Mutating a Nanobody Against S-adenosylmethionine tRNA Ribosyltransferase

The binder covers a largely helical surface, where alanines and leucines lie beside a glutamate and a glutamine, with loops at the edges. The target is S-adenosylmethionine tRNA ribosyltransferase from Betaproteobacteria, possibly a single domain of it, and the binder is a nanobody. Every structure and verdict here comes from computation, and no affinity has been measured.

Target: MDQIPLPPNAPALLAALLATRRPEASICPSELARVLAEQAGEPQAWRRWMPAAREAAVTLARLGRVRITQGAIERSPDEPMRGAIRIRRGPGFESL

Starting nanobody: QVQLVESGGGSVQAGGSLRLSCAASGSSVSLMVMGWYRQAPGKQRELVAAISSSGITKYADFVKGRFTISRDNAKNTVYLQMNSLKPEDTAVYYCKASLTFSGGSEGDYAYWGQGTQVTVSS

Here is the predicted structure of the unmutated complex.
């Protein structure tokens, strides 16, 4: 039976994933990409979800719900970002 | 954080039906993969069925269309409809909540219920 699956809600899953960690912890976008791939039934294709994971971080950072950092420096969600980033709870973080 | 309580187990004759419920409390499970596992005496716990937040379902091969997993996010509850029950379905059935189908493994956290007994007699 052919059925179009609903796409995972990446920003909501990012918040849920951070909520499973200690408040001060950070995750990388690949951790979210792997969750998205698993929920989509494509665990081996997790790299395809990296753009969605990074976009979810930008979305929540614009809302103040997460912070994006590289080393000790917080990055603006409105700037192009190059290289590895970390995602952390922001001031407006809301757990599930 | 999340507490899971199973209900609906009991004794039934072969060919009968049961509907298991798993009520979640503490936090919403609407974004989680919800699953049912079972463990018979002397056996390892095994997957029965799971359903993702987006509605993708997985069933163990032994289910063969007899069981249906569903969820009602408004009630924070997941169900397992079990039809055409066989004596070999006798086990304790456990509810699981996780962010992935493989939850409780690498990089993921899983919550488990205490289980509900299902007994199917000949």
């Amino acid at each position: 039976m052919d059925q179009i699956p609903l796409p995972p809600n990446a920003p909501a899953l990012l918040a849920a994933l951070l909520a499973t960690r200690r408040p001060e912890a950070s995750i990388c976008p690949s951790e979210l990409a792997r969750v998205l791939a698993e929920q989509a039934g494509e665990p081996q294709a997790w790299r395809r979800w990296m753009p969605a994971a990074r976009e979810a971080a930008v979305t929540l950072a614009r809302l103040g719900r997460v912070r994006i950092t590289q080393g000790a420096i917080e990055r603006s969600p409105d700037e192009p970002m190059r290289g590895a980033i970390r995602i952390r709870r922001g001031p407006g973080f809301e757990s599930l | 954080q999340v507490q899971l309580v199973e209900s609906g187990g009991g004794s039934v004759q072969a060919g009968g039906s049961l509907r298991l419920s798993c009520a979640a409390s503490g936090s919403s499970v609407s974004l989680m993969v919800m699953g049912w596992y079972r463990q018979a005496p002397g056996k390892q716990r095994e997957l029965v069925a799971a359903i993702s937040s987006s509605g993708i379902t997985k069933y163990a091969d032994f289910v063969k269309g007899r069981f249906t997993i569903s969820r009602d996010n408004a009630k924070n509850t997941v169900y397992l409809q079990m039809n055409s029950l066989k004596p070999e379905d006798t086990a304790v059935y456990y509810c699981k909540a996780s962010l992935t189908f493989s939850g409780g493994s690498e990089g993921d956290y899983a919550y488990w219920g205490q289980g509900t007994q299902v007994t199917v007699s000949s």

Numbering is sequential along each chain, without an antibody scheme. Each mutant is built on the current lead, the best nanobody so far, and is discarded unless it improves on it.

Problem. Val33 in CDR1 packs on target Gln39. In CDR3, Leu99 packs on target Ala16 and Leu17, and Gly107 grazes target Arg21. Is V33S/L99R/G107A predicted to bind more tightly than the current lead?

Solution. No, far less tightly, and no reliable pose emerges. A charged arginine may suit that nonpolar patch poorly, though any of the mutations could be responsible.

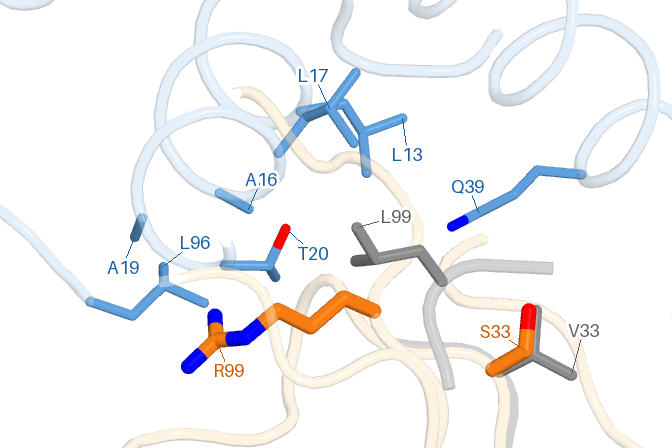
L99R and V33S overlaid on the lead's pose near target Ala16, Leu17 and Gln39, with old side chains gray, new ones orange and target residues blue. Only one of the repeated predictions is pictured each time, with dashes for its possible hydrogen bonds; the text counts only contacts that most of the models share.

Problem. Ser53 (CDR2) and Ser102 (CDR3) hydrogen-bond to target Gln39 and Glu38, respectively, and Ser54 rests on target Leu6. Is S53H/S54M/S102N tolerated without loss of predicted affinity?

Solution. Yes, with affinity about unchanged, so the lead stays. His53 still bonds to Gln39, Met54 packs on target Gln39 and Ala40, and Asn102 only brushes Glu38. Gains and losses may cancel.

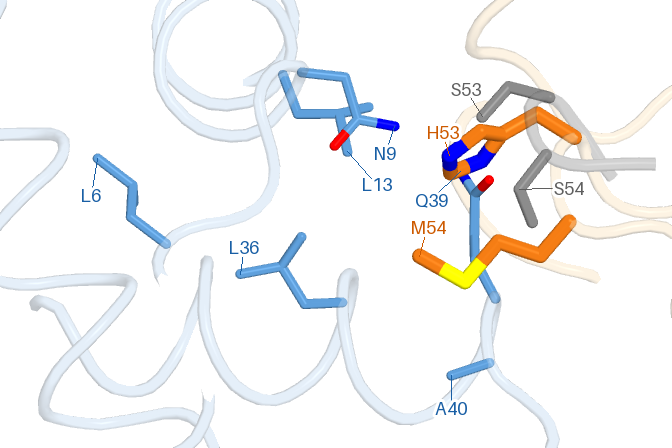
S53H and S54M near target Leu6, Gln39 and Ala40.

Problem. Ile56 in CDR2 packs on target Pro5 and Ala40. What is the predicted binding verdict on I56V?

Solution. Favorable: stronger binding, and this mutant becomes the lead. Val56 packs on target Ala40 and Gly41, while binder Leu31 gains target Leu13. Losing a methyl group may let the loop settle closer.

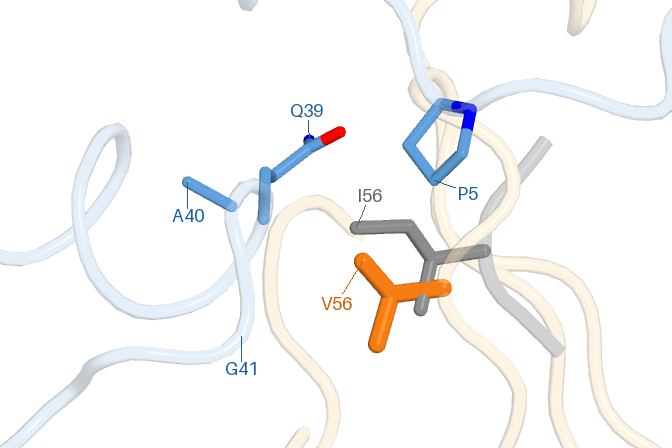
I56V near target Pro5, Ala40 and Gly41.

Problem. Val56 sits on target Ala40 and Gly41. In CDR3, Glu106 skims target Arg21 and Tyr109 packs on target Thr20. Where does V56L/E106W/Y109N land in predicted binding?

Solution. Below the lead. Trp106 reaches target Glu31, Arg34 and Val35, and Asn109 bonds to Thr20's backbone. However, Leu56 makes only glancing contact and binder serines 52 to 54 each lose a hydrogen bond, suggesting that CDR2 is displaced.

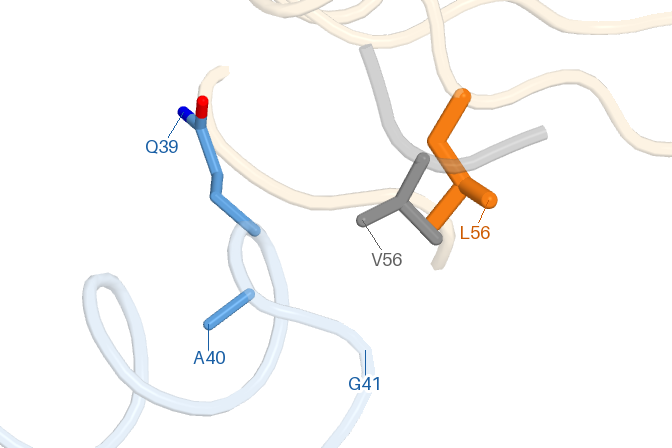
V56L near target Gln39, Ala40 and Gly41.

Problem. Ser28 in CDR1 grazes target Leu96, Leu99 packs on target Ala16 and Leu17, and Tyr109 on target Thr20. Is S28A/L99F/Y109F expected to bind more tightly than the lead?

Solution. No, less tightly. Ala28 and Phe109 keep the old contacts, and Phe99 adds target Leu13 and Thr20, but binder Ser53 and Ser54 lose backbone hydrogen bonds. The ring at 99 may push CDR2 away, although it is not tested alone.

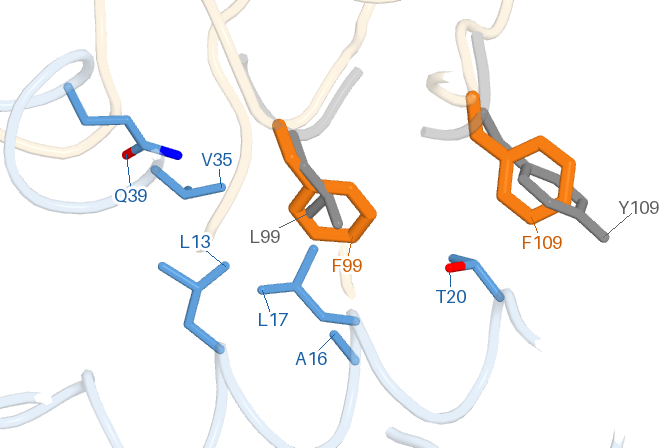
L99F and Y109F near target Ala16, Leu17 and Thr20.

Problem. Asp108 in CDR3 has no lasting contact with the target. Is D108E tolerated without loss of modelled affinity?

Solution. No, affinity is lost. Glu108 just reaches target Thr20 and Arg21, while binder Ser54 loses its backbone bond to target Leu6 and Val56 leaves target Ala40. The longer side chain may shift the pose.

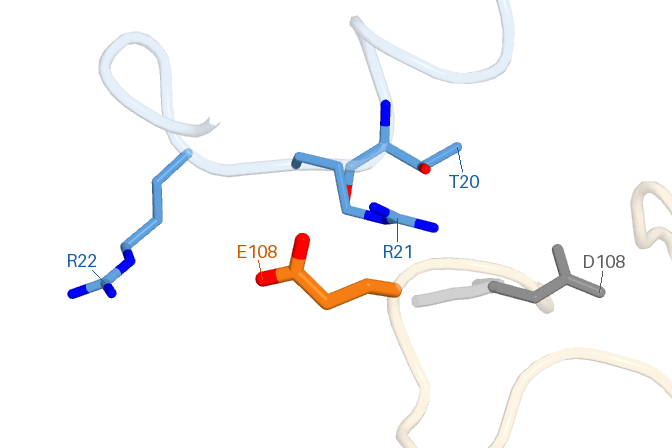
D108E near target Thr20 and Arg21, with the old binder overlaid on the new pose.

Problem. Ser53 now bonds to target Gln39 through both backbone and side chain. What is the computed verdict on S53Q?

Solution. Unfavorable: weaker binding. Gln53 gives up both bonds and merely brushes target Asn9, and binder Ser54 loses its backbone bond to target Leu6. The earlier histidine kept hold of Gln39, so bonding geometry probably matters more than size.

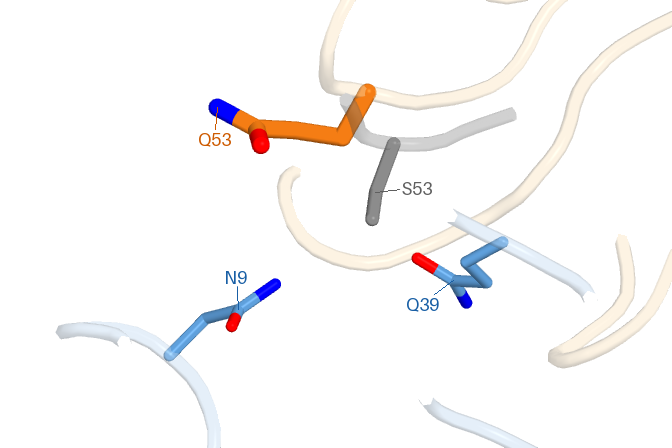
S53Q near target Asn9 and Gln39.

Problem. Phe101 in CDR3 packs on target Glu38 and bonds to it through the backbone. Where does F101Y land in predicted binding?

Solution. Far below the lead, with no dependable pose. The added hydroxyl may be hard to accommodate, but without a pose the cause remains unknown.

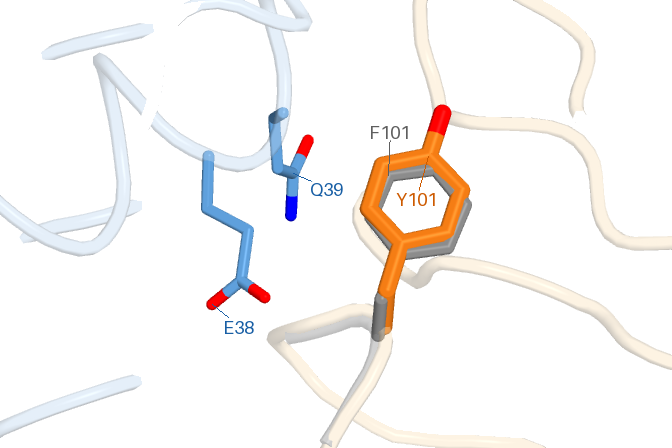
F101Y near target Glu38 and Gln39.

Problem. Besides packing on target Ala16 and Leu17, Leu99 bonds to target Gln39 through its backbone. Is L99H predicted to bind more tightly than the lead?

Solution. No, far less tightly, and the binder cannot be placed with confidence. A flat, polar imidazole is probably a poor substitute for leucine against these hydrocarbon side chains.

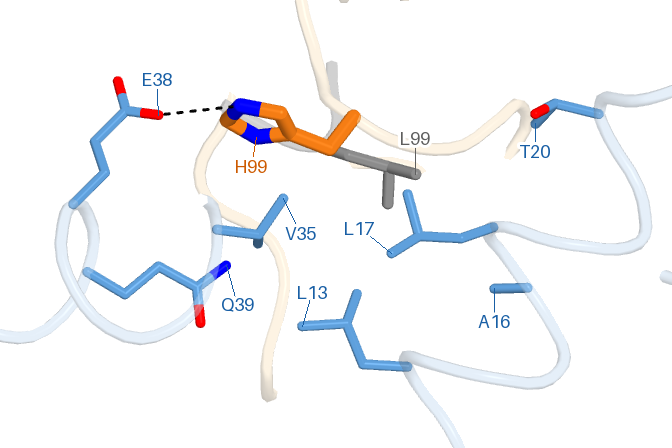
L99H near target Ala16, Leu17 and Gln39.

Problem. Ser28 grazes target Leu96, nearby Ser30 has no stable contact, and Tyr109 packs on target Thr20. Is S28F/S30N/Y109P tolerated without loss of predicted affinity?

Solution. Yes, affinity even improves, and all three mutations enter the lead. Phe28 covers target Ala15, Ala16, Ala19 and Ser95, Asn30 stays free, and Pro109 keeps Thr20. Burying the alanines is a plausible gain, though the mutations share the credit.

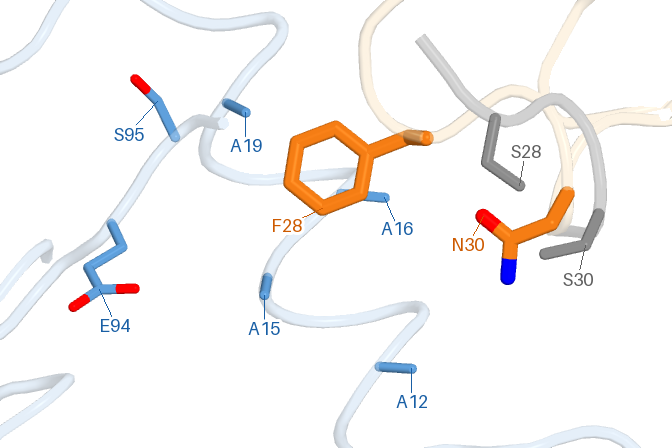
S28F and S30N near target Ala15, Ala16 and Ala19, with the old binder overlaid on the new pose.

Problem. Phe28 now lies across those target alanines and Ser95. What is the predicted verdict on F28L?

Solution. Unfavorable: weaker binding. Leu28 packs only on target Ala16 and Leu96, and binder Ser102 loses a backbone bond to target Glu38. Alanines leave a shallow surface, which a broad ring probably covers better.

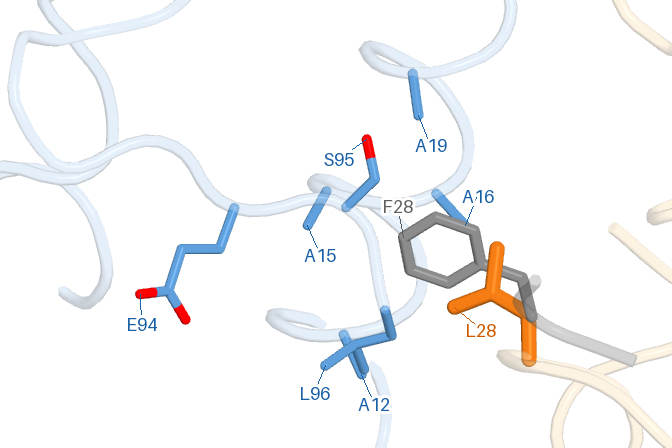
F28L near target Ala15, Ala16, Ala19 and Leu96.

Problem. Ser52 bonds to the backbone of target Gln39, Ser54 to the backbones of target Leu6 and Gln39, and Phe101 lies on target Glu38. Where does S52T/S54N/F101L land in modelled binding?

Solution. Below the lead. Thr52 keeps its contacts, Asn54 switches to target Asn9, and Leu101 retains its backbone bond but stops packing. Binder Ser102 also releases Glu38, and Val33 leaves Gln39. The loosened hold on this target pair may explain the loss.

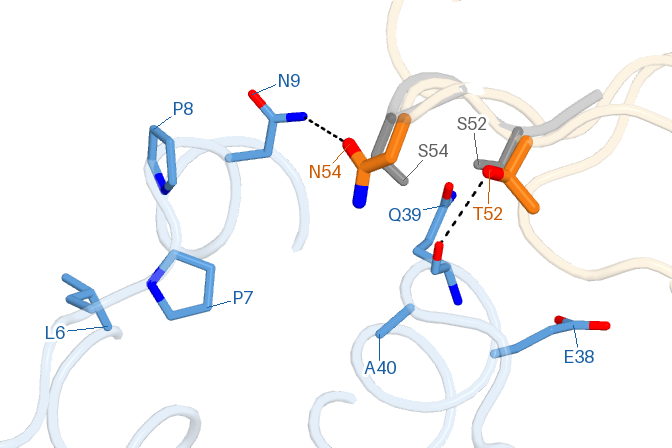
S52T and S54N near target Leu6, Asn9 and Gln39.

Problem. Asp108 still makes no regular target contact. On the present lead, is D108E expected to tighten binding?

Solution. No, it loosens it again. Glu108 finds no steady partner either, so the contacts do not explain this result.

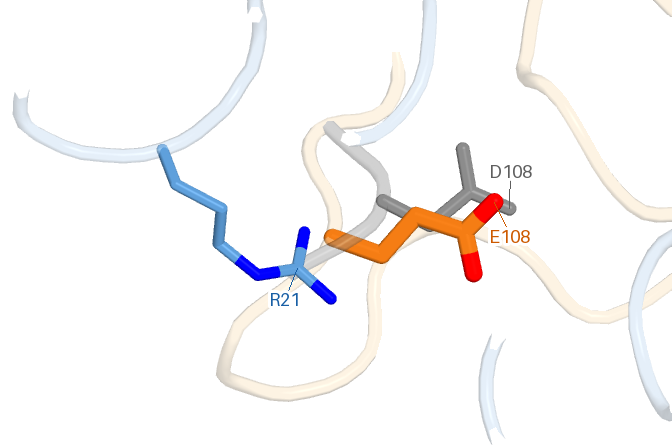
D108E near target Arg21.

Problem. Leu31 in CDR1 packs on target Ala12 and Leu13, Met34 has no steady contact, and Val56 rests on target Ala40. Is L31F/M34L/V56R tolerated without loss of computed affinity?

Solution. No, a great deal is lost. Phe31 adds target Asn9, Leu34 stays out of contact, and Arg56 bonds to Ala40's backbone. Yet binder Ser52 and Ser53 lose hydrogen bonds to target Gln39, perhaps because the larger side chains crowd them out.

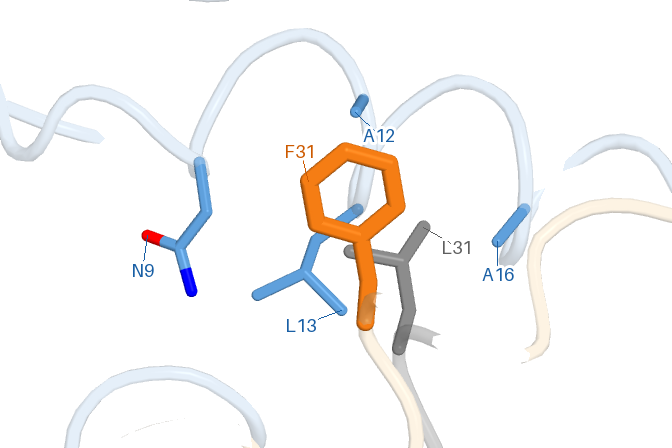
L31F near target Asn9, Ala12 and Leu13.

Problem. Ser54 hydrogen-bonds to the backbones of target Leu6 and Gln39. What is the predicted verdict on S54V?

Solution. Favorable: much stronger binding, making this the lead. Val54 trades those bonds for packing on target Pro8. Exposed hydrogen bonds compete with water, so a compact hydrophobic contact with proline may be worth more.

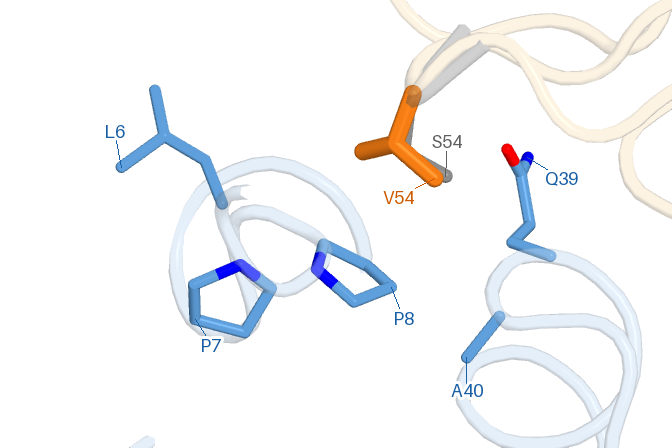
S54V near target Leu6, Pro8 and Gln39.

Problem. Phe101 still holds target Glu38 by packing and a backbone bond. Where does F101W land in predicted binding?

Solution. Below the lead. Trp101 adds a bond to Glu38's backbone, but binder Ser102 loses its bond to Glu38 and Val33 leaves target Gln39. The indole seems to disturb its neighbors, although size alone cannot explain why tyrosine does more harm.

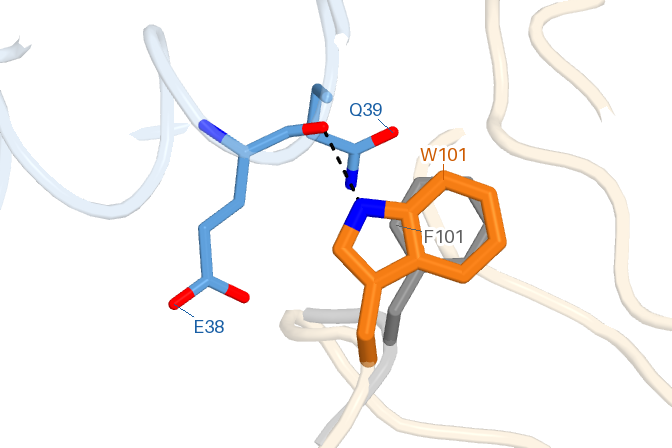
F101W near target Glu38 and Gln39.

Problem. Leu99 remains against target Ala16 and Leu17. Is L99A modelled to bind more tightly than the lead?

Solution. No, far less tightly. Ala99 keeps the backbone bond to target Gln39 but loses the packing, and binder Val54 leaves target Pro8. A methyl group probably cannot fill the space that leucine occupies.

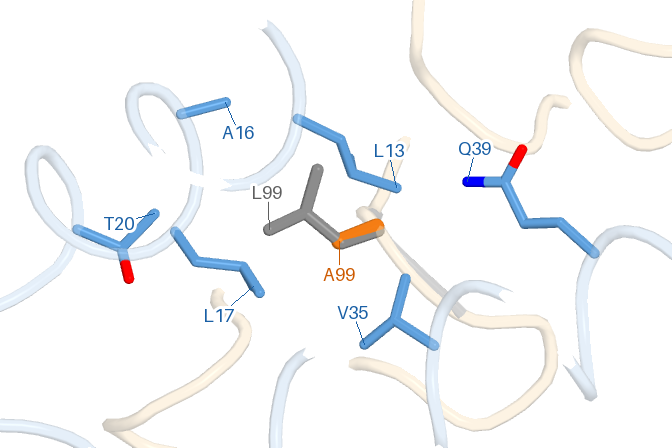
L99A near target Ala16, Leu17 and Gln39.

Problem. Phe28 covers target Ala15, Ala16 and Ala19, Leu31 packs on target Ala12 and Leu13, and Pro109 on target Thr20. Is F28T/L31F/P109Y tolerated without loss of predicted affinity?

Solution. No, affinity falls. Phe31 adds target Ala16 and Leu96, and Tyr109 keeps Thr20, but Thr28 loses contact and binder Ser102 releases target Glu38. Uncovering Ala15 and Ala19 may contribute.

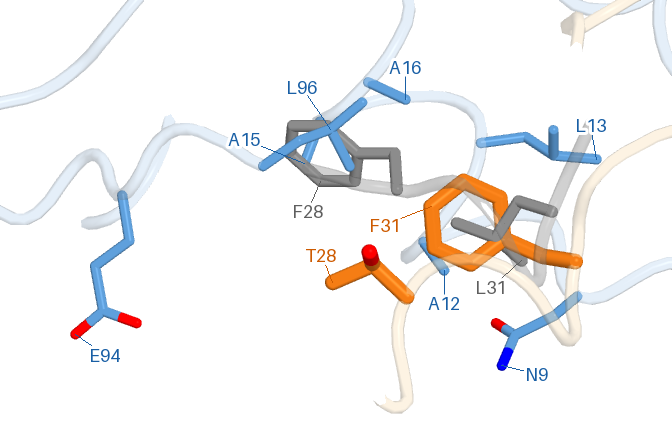
F28T and L31F near target Ala12, Leu13, Ala15 and Ala16.

The best design overall carries S28F/S30N/S54V/I56V/Y109P. Its interface is modelled with confidence, and it is predicted to bind far better than the starting nanobody.

Final nanobody: QVQLVESGGGSVQAGGSLRLSCAASGSFVNLMVMGWYRQAPGKQRELVAAISSVGVTKYADFVKGRFTISRDNAKNTVYLQMNSLKPEDTAVYYCKASLTFSGGSEGDPAYWGQGTQVTVSS

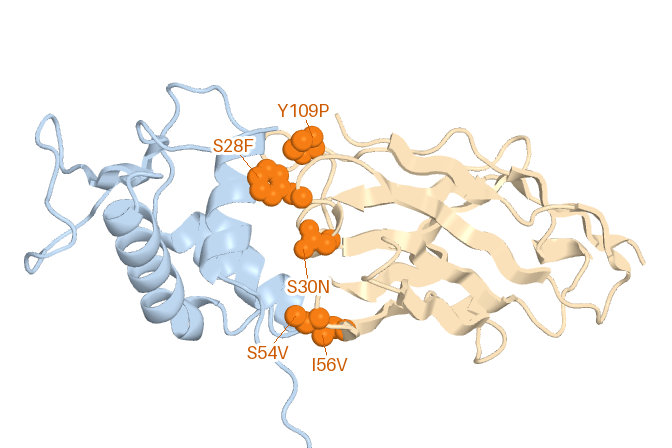
The final complex, with the target pale blue, the binder pale orange and side chains that differ from the start as orange spheres.

On the target's nonpolar helix, the predictions favor well-fitted hydrophobic side chains: Phe28 over target Ala15, Ala16 and Ala19, Leu31 on target Ala12 and Leu13, and especially Leu99 on target Ala16 and Leu17. At the edge they favor compact ones, Val54 on target Pro8 and Val56 on target Ala40 and Gly41.

The polar anchor is target Gln39, bonded by binder Ser52, Ser53 and the backbones of Leu31 and Leu99. Beside it, target Glu38 takes packing from binder Thr100 and Phe101 and a hydrogen bond from Ser102.

The predictions argue against replacing the binder's Leu99 or Phe101, shrinking Phe28, or placing glutamine at 53 or glutamate at 108. Bulkier residues at 31 and 56 are also suspect, though tested only in combination. New contacts that cost the hydrogen bonds to target Glu38 and Gln39 usually come with weaker predicted binding.